Researcher: The surface this antibody Fv covers is a loop and the helix after it, plus a few neighbouring residues, on UPF0180 protein BLi01634/BL05144 from Bacillus licheniformis.

Target: MSKKIGIEQSLSDVEAALKEKGYEVVTMKTEDDAKGCDCCVVTGLDTDMLGISDTMTGASVIQATGLTADEICQQVEQKLQ

Starting Fv: VH: QVQLQESGPGLVKPSETLSLTCTVSGFSVSSYNWHWVRQAPGKGLEWLGVILTTGITFYNTPFTSRLTISVDTSKNQFSLKLSSVTAADTAVYYCARIDDGGFDHWGQGTLVTVSS VL: EIVLTQSPDFQSVTPKEKVTITCRASQSVYSILHWYQQKPDQSPKLLIKHASTLQSGIPSRFSGSGSGTDFTLTINSLEAEDAATYYCQQDFSSPRTFGQGTKLEIK

Here is the predicted structure of the unmutated complex.
Amino acid sequence: MSKKIGIEQSLSDVEAALKEKGYEVVTMKTEDDAKGCDCCVVTGLDTDMLGISDTMTGASVIQATGLTADEICQQVEQKLQ
Amino acid sequence: QVQLQESGPGLVKPSETLSLTCTVSGFSVSSYNWHWVRQAPGKGLEWLGVILTTGITFYNTPFTSRLTISVDTSKNQFSLKLSSVTAADTAVYYCARIDDGGFDHWGQGTLVTVSS
Amino acid sequence: EIVLTQSPDFQSVTPKEKVTITCRASQSVYSILHWYQQKPDQSPKLLIKHASTLQSGIPSRFSGSGSGTDFTLTINSLEAEDAATYYCQQDFSSPRTFGQGTKLEIK
């Protein structure tokens, strides 16, 4: 089964990079969109995503500020093991 | 008003370990990801590596066996150790931070010369 | 690793003129490309982030454009203080890489 990565809407360039690397990626527009994702990638800059947390989603949360797509991918892989 | 300041010896002998410290003012060192970048005299910029808030490190490929980046929260510092140096490691070394894209905070840089 | 190639390596320019510097990536970096100014014996200074966003405190005569592989830094009316070396840099893929630099001098 493929793993689903939720990504904050403000991270569109990072989203494209993750998709190019072969991940299944969905854009999160609201906190409800984080449900059903195995991992969430956020910066905290999107007001609709403020307050998203591990306890809220049941998924790992990765702070993406200043990270390359490769660094995000490696953290995602670590979290999804 | 983040301020970054590099410190360490300006002269290192070949085959020894280059060791630098960056002192962080204005913010906790544990709250951000921290980078090292260097510039050989008259040359361009070369990214060396980063340490994340989680303690995870990423190093540029040629340095994976020689480079260690670490954090000392009690002194609000992060550091660089580069082992087995040669003349090719002579450069100005910068500590740096990325907020939301690009290096927007830099130390003033410190020249390290590798010479016998 | 992504190679960034700047053009020209060097340019001697007259004040008030428009200057363009290009940066070409060996593969797409989307818009994850930044521009820096560096004066002698100084740290680099971030000018433009994410291809086109002007960093706070940078004069509006600086602008950036492009996406994918081809990027341009423009100085619309060159000032004497703009004599410096300019670098592009990508954050799309590890390792982060810089262009070789473009040195601008005032005639």
């Amino acid at each position: 089964m493929s793993k689903k990565i939720g990504i904050e809407q403000s991270l569109s360039d990072v989203e494209a990079a993750l998709k190019e690397k072969g991940y299944e990626v969905v854009t999160m527009k609201t906190e409800d969109d984080a449900k059903g994702c195995d991992c969430c990638v956020v910066t905290g800059l999107d007001t609709d995503m403020l307050g998203i947390s591990d306890t809220m989603t049941g998924a790992s949360v990765i702070q993406a500020t200043g990270l390359t797509a490769d660094e995000i991918c490696q953290q995602v892989e670590q979290k999804l093991q | 008003q983040v301020q970054l300041q590099e410190s360490g010896p300006g002269l290192v002998k070949p085959s020894e370990t280059l060791s630098l410290t960056c002192t962080v003012s204005g913010f906790s060192v544990s709250s951000y990801n921290w980078h090292w970048v260097r510039q050989a005299p008259g040359k361009g910029l070369e990214w060396l590596g980063v340490i994340l808030t989680t303690g995870i490190t990423f190093y540029n490929t040629p340095f994976t066996s020689r480079l260690t980046i670490s954090v000392d929260t009690s002194k609000n510092q992060f550091s660089l150790k580069l082992s087995s140096v040669t003349a090719a490691d002579t450069a100005v070394y910068y500590c740096a931070r990325i907020d939301d894209g690009g290096f927007d905070h830099w130390g003033q840089g410190t020249l390290v010369t590798v010479s016998s | 690793e992504i190679v960034l190639t700047q053009s020209p390596d060097f340019q001697s320019v007259t004040p008030k003129e428009k200057v363009t510097i290009t940066c070409r990536a060996s593969q797409s970096v989307y818009s994850i490309l930044h521009w820096y100014q560096q004066k002698p014996d100084q740290s680099p200074k971030l000018l433009i982030k994410h291809a086109s966003t002007l960093q706070s405190g940078i004069p509006s005569r600086f602008s950036g454009s492009g996406s994918g592989t081809d990027f341009t830094l423009t100085i619309n009316s060159l000032e004497a203080e703009d004599a410096a070396t300019y670098y592009c840099q990508q954050d799309f893929s590890s390792p982060r890489t810089f262009g070789q630099g473009t040195k601008l001098e005032i005639k």

Modeller: All structures and binding effects here are inferred by computation, not observed. Numbering is sequential along each chain, with no antibody scheme. H: and L: mark the binder's heavy and light chains, and unprefixed residues are the target's. Each design is compared with the parent sequence, the best so far.

Researcher: Would H:L52V/H:I98H hurt how this binder sticks to the target?

Modeller: No, it is predicted to have no real effect. It shortens a CDR-H2 side chain and makes one in CDR-H3 more polar. Neither version docks reliably, so the parent sequence stays, with no contacts to interpret.

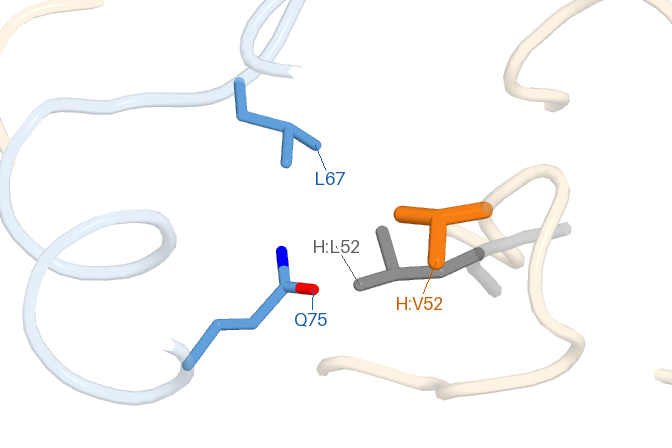
H:L52V near Leu67 and Gln75, with the old side chain gray, the new one orange and target residues blue. Throughout, dashed lines are the polar contacts of just the one model drawn; some don't hold up in repeat predictions, and the text doesn't count them.

Researcher: Is H:F58H a gain, a loss or neutral for binding?

Modeller: A predicted loss, so it is dropped. This CDR-H2 ring becomes smaller and more polar, but the binder's placement is too uncertain to say why that matters.

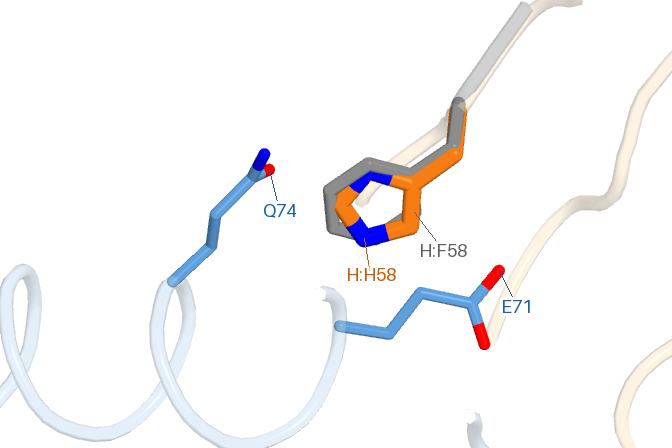
H:F58H beside Glu71 and Gln74.

Researcher: Would L:I32K help or hurt the interaction?

Modeller: It should help, and it joins the parent sequence. The Fv now has a defined pose, with this CDR-L1 lysine just reaching Asp13. A positive charge plausibly suits that acidic neighbour better than a hydrocarbon does.

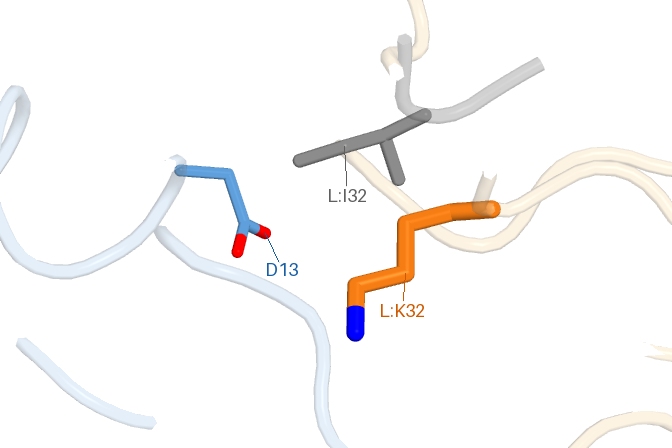
L:I32K beside Asp13.

Researcher: Does H:F58H improve binding over this new parent sequence?

Modeller: No, predicted binding is on a par, so phenylalanine stays. Both rings rest against Glu71 and Gln74, and histidine adds a hydrogen bond to Gln74 without clear benefit. The same substitution can fare differently in different backgrounds.

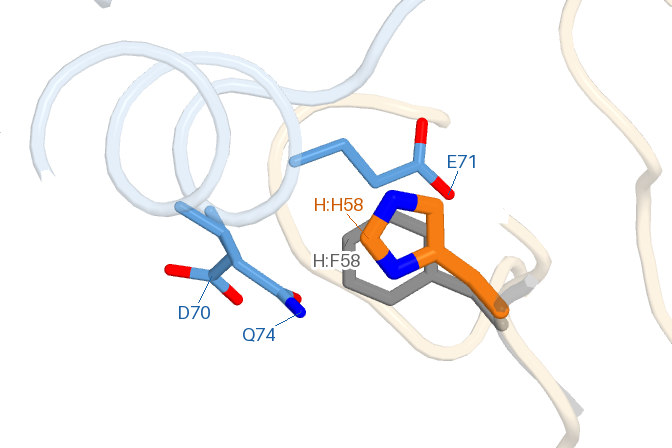
H:F58H with Asp70, Glu71 and Gln74.

Researcher: Would L:F92W hurt binding?

Modeller: No, it is predicted to help, and it is kept. This CDR-L3 residue retains its contacts with Asp13 and Ala69, including a backbone hydrogen bond to Ala69, while the larger ring also reaches Val14. The broader coverage may explain the gain, along with new hydrogen bonds from H:Asn33 to the Thr65 backbone and L:Ser94 to Glu71.

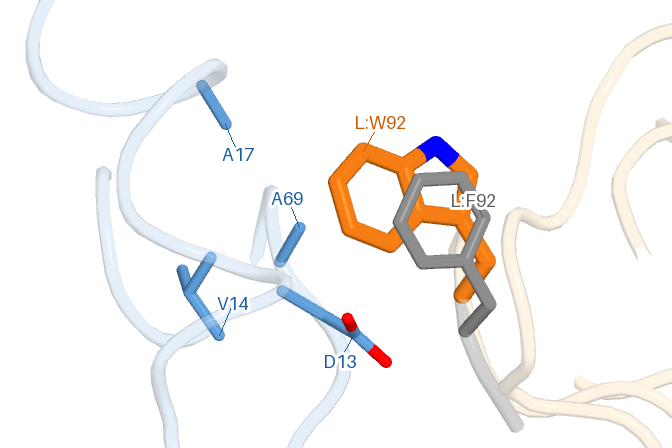
L:F92W with Asp13, Val14, Ala17 and Ala69.

Researcher: How would you label H:F58Y/L:D91L: gain, loss or neutral?

Modeller: A predicted gain, and both carry forward. H:Tyr58 still lies against Glu71 and Gln74 and adds hydrogen bonds to Gln74 and Gln75. In CDR-L3, L:Leu91 settles against Gly66, where aspartate only skims the loop. L:Lys32 also forms a salt bridge with Asp13, though L:Trp92 loses packing on Asp13 and Val14. Neither substitution can be credited alone.

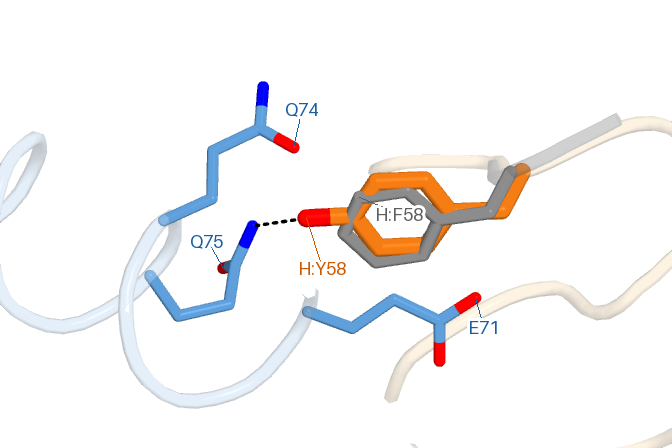
H:F58Y with Glu71, Gln74 and Gln75.

Researcher: Would H:I56T/L:K32R help or hurt?

Modeller: Help, by prediction, and both enter the parent sequence. Arginine keeps the Asp13 salt bridge and adds a hydrogen bond to the Leu67 backbone, as its broad guanidinium group can serve several partners. Position 56 in CDR-H2 only grazes the helix either way, so arginine is the likelier cause, though it isn't isolated here.

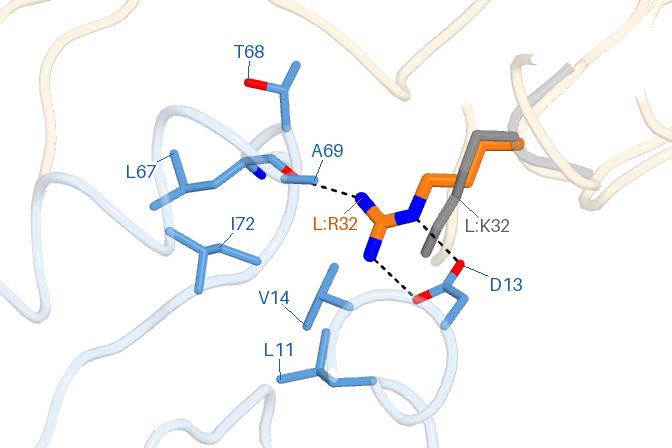
L:K32R among target residues including Asp13 and Leu67.

Researcher: Does L:S93T bind better than the parent sequence?

Modeller: No, it is modelled as about equal and isn't kept. Either side chain at this CDR-L3 position only brushes Thr68 and Asp70, leaving the added methyl little to do.

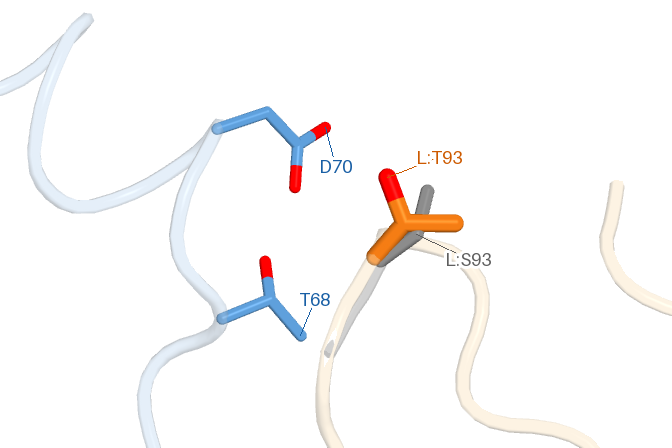
L:S93T near Thr68 and Asp70.

Researcher: Would L:L91F weaken the binder's hold?

Modeller: No, no real effect is expected, so leucine stays. Phenylalanine covers Gly66 just as leucine does. L:Tyr30 gains contact with Asp13, while H:Tyr32 and H:Asn33 in CDR-H1 lose their contacts with Gln63 and Thr65, at no evident net cost.

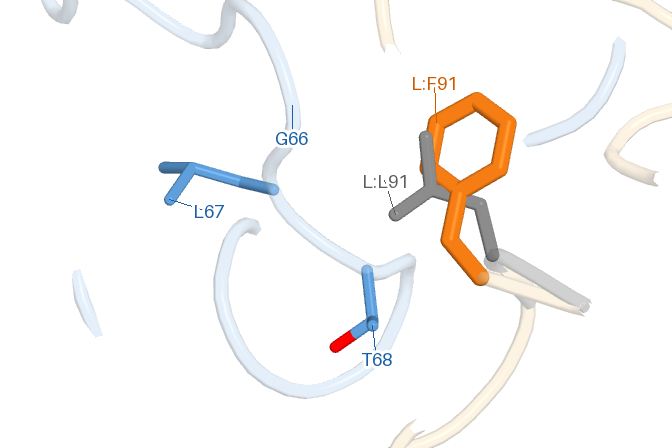
L:L91F with Gly66, Leu67 and Thr68.

Researcher: Gain, loss or neutral for H:D99Q/L:R32M?

Modeller: A computed loss, so the pair is set aside. Methionine touches Asp13 but cannot supply arginine's salt bridge or its hydrogen bond to Leu67. That probably outweighs the closer fit of H:Gln99, in CDR-H3, against Leu45, although either substitution could contribute.

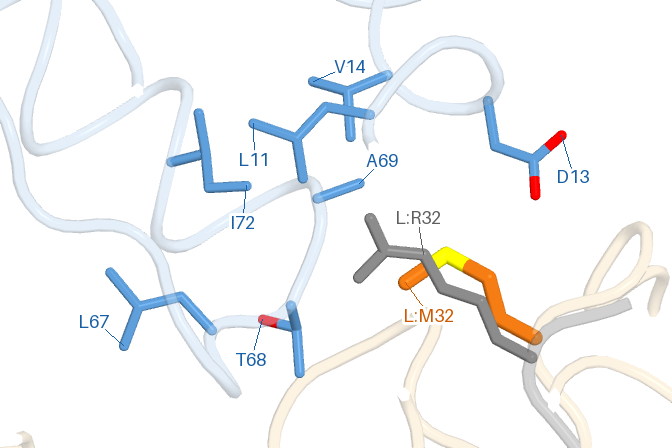
L:R32M with nearby residues including Asp13 and Leu67.

Researcher: Would L:W92Y/L:S94H help or hurt the interaction?

Modeller: It is predicted to hurt badly. In the parent sequence, L:Trp92 lies on Asp13 and Ala69, while L:Ser94 hydrogen-bonds to Asp70 and Glu71. With both replaced, the Fv has no dependable placement. Histidine may be too bulky at the start of the helix, but I can't separate that from losing tryptophan.

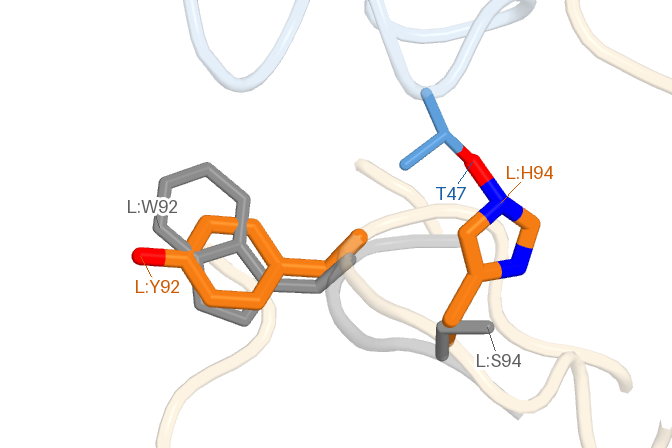
L:W92Y/L:S94H with Thr47, the old binder laid onto the new pose.

Researcher: Does H:D100E/L:W92F improve on the parent sequence?

Modeller: No, predicted binding declines. Either acid in CDR-H3 contacts Leu45. Phenylalanine keeps the Ala69 interactions but loses Asp13, and several heavy-chain contacts go too. This fits the earlier preference for tryptophan, though glutamate may share the blame.

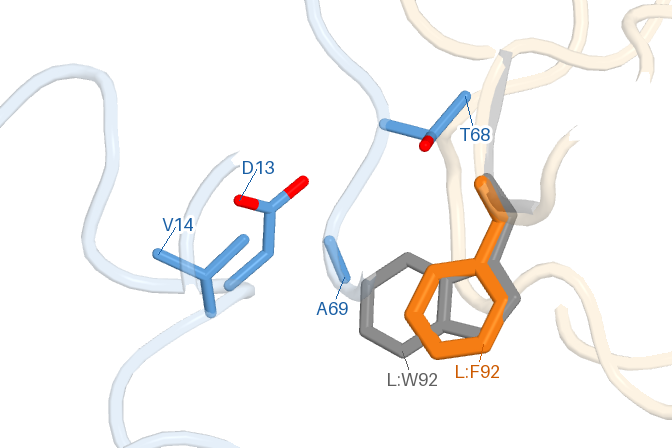
L:W92F with Asp13, Val14, Thr68 and Ala69.

Researcher: Would L:L91D/L:S94T hurt binding?

Modeller: No, the prediction is little changed, and the parent sequence stands. Aspartate gives up close packing on Gly66, while threonine keeps serine's hydrogen bonds and adds one to Thr68. The effects may cancel, or both may be small.

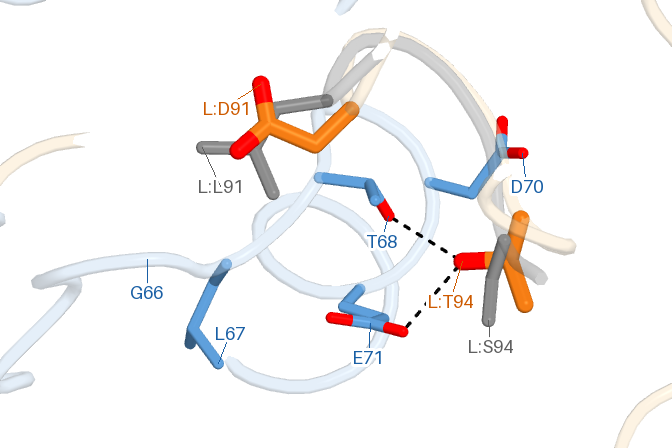
L:L91D/L:S94T with Gly66, Leu67, Thr68, Asp70 and Glu71.

Researcher: Is H:Y58S a gain, a loss or neutral?

Modeller: A predicted loss. Serine scarcely reaches Glu71, and tyrosine's packing and hydrogen bonds along the helix disappear. H:Leu52 also comes away from Gln75. A small polar side chain seems to leave this surface too bare.

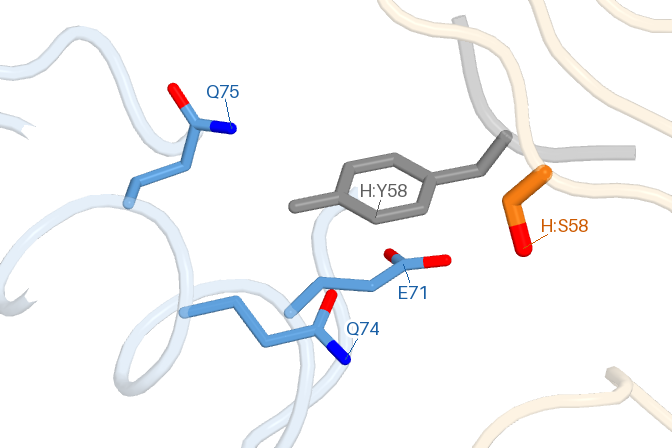
H:Y58S with Glu71, Gln74 and Gln75.

Researcher: Would H:Y58V help or hurt?

Modeller: Neither, really, in the model, so tyrosine stays. Valine also loses the hydrogen bonds and makes only glancing contact with Glu71, so those bonds appear dispensable. The contacts don't clearly explain why it fares better than serine, though its nonpolar character might.

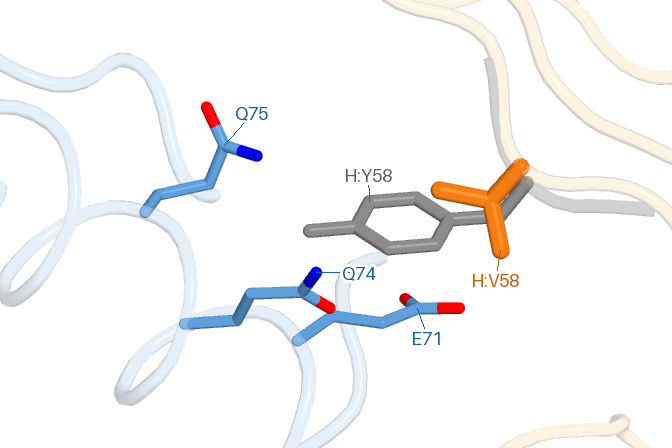
H:Y58V with Glu71, Gln74 and Gln75.

Researcher: Does H:N33S/L:R96L improve binding?

Modeller: No, predicted binding falls sharply. In the parent sequence, H:Asn33 hydrogen-bonds to the backbone of Gln63 and Thr65. L:Arg96, in CDR-L3, bonds to the Gly66 backbone, lies against Thr68 and forms a salt bridge with Glu71. Serine is shorter, leucine is nonpolar, and the pose becomes unreliable. Other designs lose the asparagine's bonds without penalty, which points to the arginine but doesn't prove it.

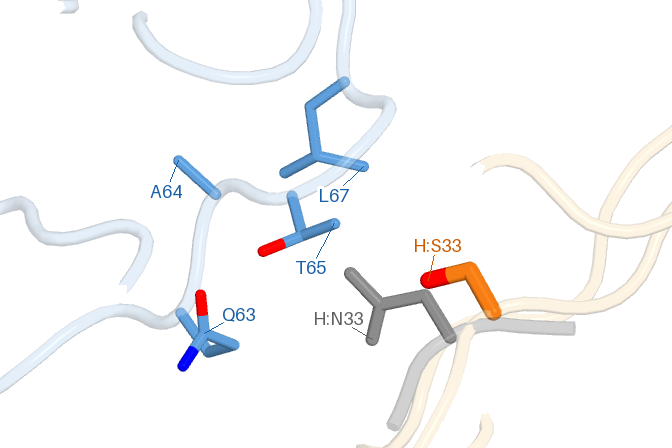
H:N33S with Gln63, Ala64, Thr65 and Leu67.

Researcher: Would H:W34L/H:Y58V hurt how the binder sticks?

Modeller: No, little effect is predicted, and neither is adopted. Position 34 in CDR-H1 makes no consistent target contact with either side chain. Valine rests against Glu71 here, again doing without tyrosine's hydrogen bonds.

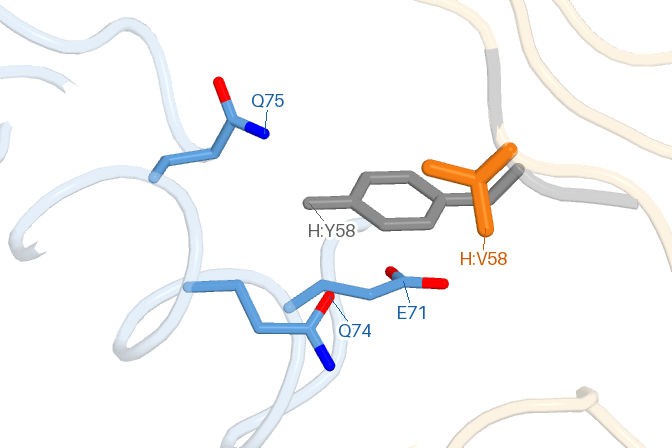
H:Y58V beside Glu71, Gln74 and Gln75.

Researcher: How would you label L:R32I?

Modeller: A large predicted loss. Isoleucine hardly meets Asp13, and both the salt bridge and the bond to the Leu67 backbone vanish. As a lone substitution, it ties the loss to this position, most likely through that missing polar chemistry.

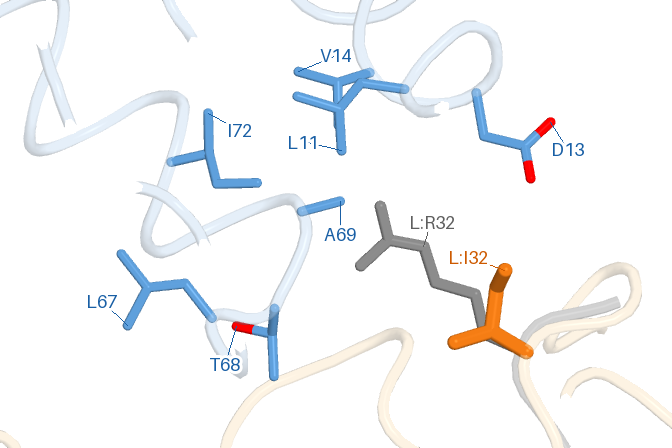
L:R32I among target residues including Asp13 and Leu67.

Researcher: Which design is best overall?

Modeller: The one carrying H:I56T/H:F58Y/L:I32R/L:D91L/L:F92W. It is predicted to bind far better than the start, with a confidently modelled interface.

Its sequence: VH: QVQLQESGPGLVKPSETLSLTCTVSGFSVSSYNWHWVRQAPGKGLEWLGVILTTGTTYYNTPFTSRLTISVDTSKNQFSLKLSSVTAADTAVYYCARIDDGGFDHWGQGTLVTVSS VL: EIVLTQSPDFQSVTPKEKVTITCRASQSVYSRLHWYQQKPDQSPKLLIKHASTLQSGIPSRFSGSGSGTDFTLTINSLEAEDAATYYCQQLWSSPRTFGQGTKLEIK

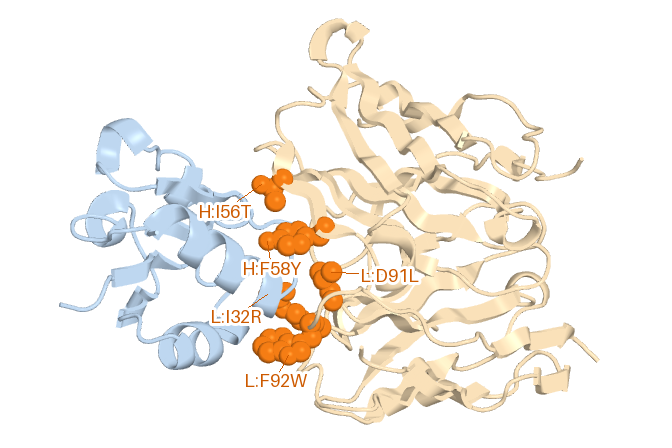
The whole final complex, with the target pale blue, the binder pale orange and side chains that differ from the start as orange spheres.

Researcher: What does this target want from a binder?

Modeller: The predictions favor a long, positive side chain at L:32 facing Asp13, with arginine also reaching the Leu67 backbone. They favor tryptophan over phenylalanine at L:92, across Asp13 and Ala69. They also support keeping L:Arg96 against Gly66 and Glu71, and a small hydroxyl side chain at L:94, though that evidence comes from paired substitutions.

On the heavy chain, H:Tyr32, H:Asn33 and H:Ile98 line the loop, H:Leu52 spans Leu67 and Gln75, and H:Asp100 meets Leu45, but none is tested alone. H:58 accepts tyrosine or valine against the helix, and L:91 accepts leucine or phenylalanine over Gly66.

The predictions argue against a hydrophobic residue at L:32, serine at H:58, and the pairs L:W92Y/L:S94H and H:N33S/L:R96L, each of which unsettles the whole modelled pose.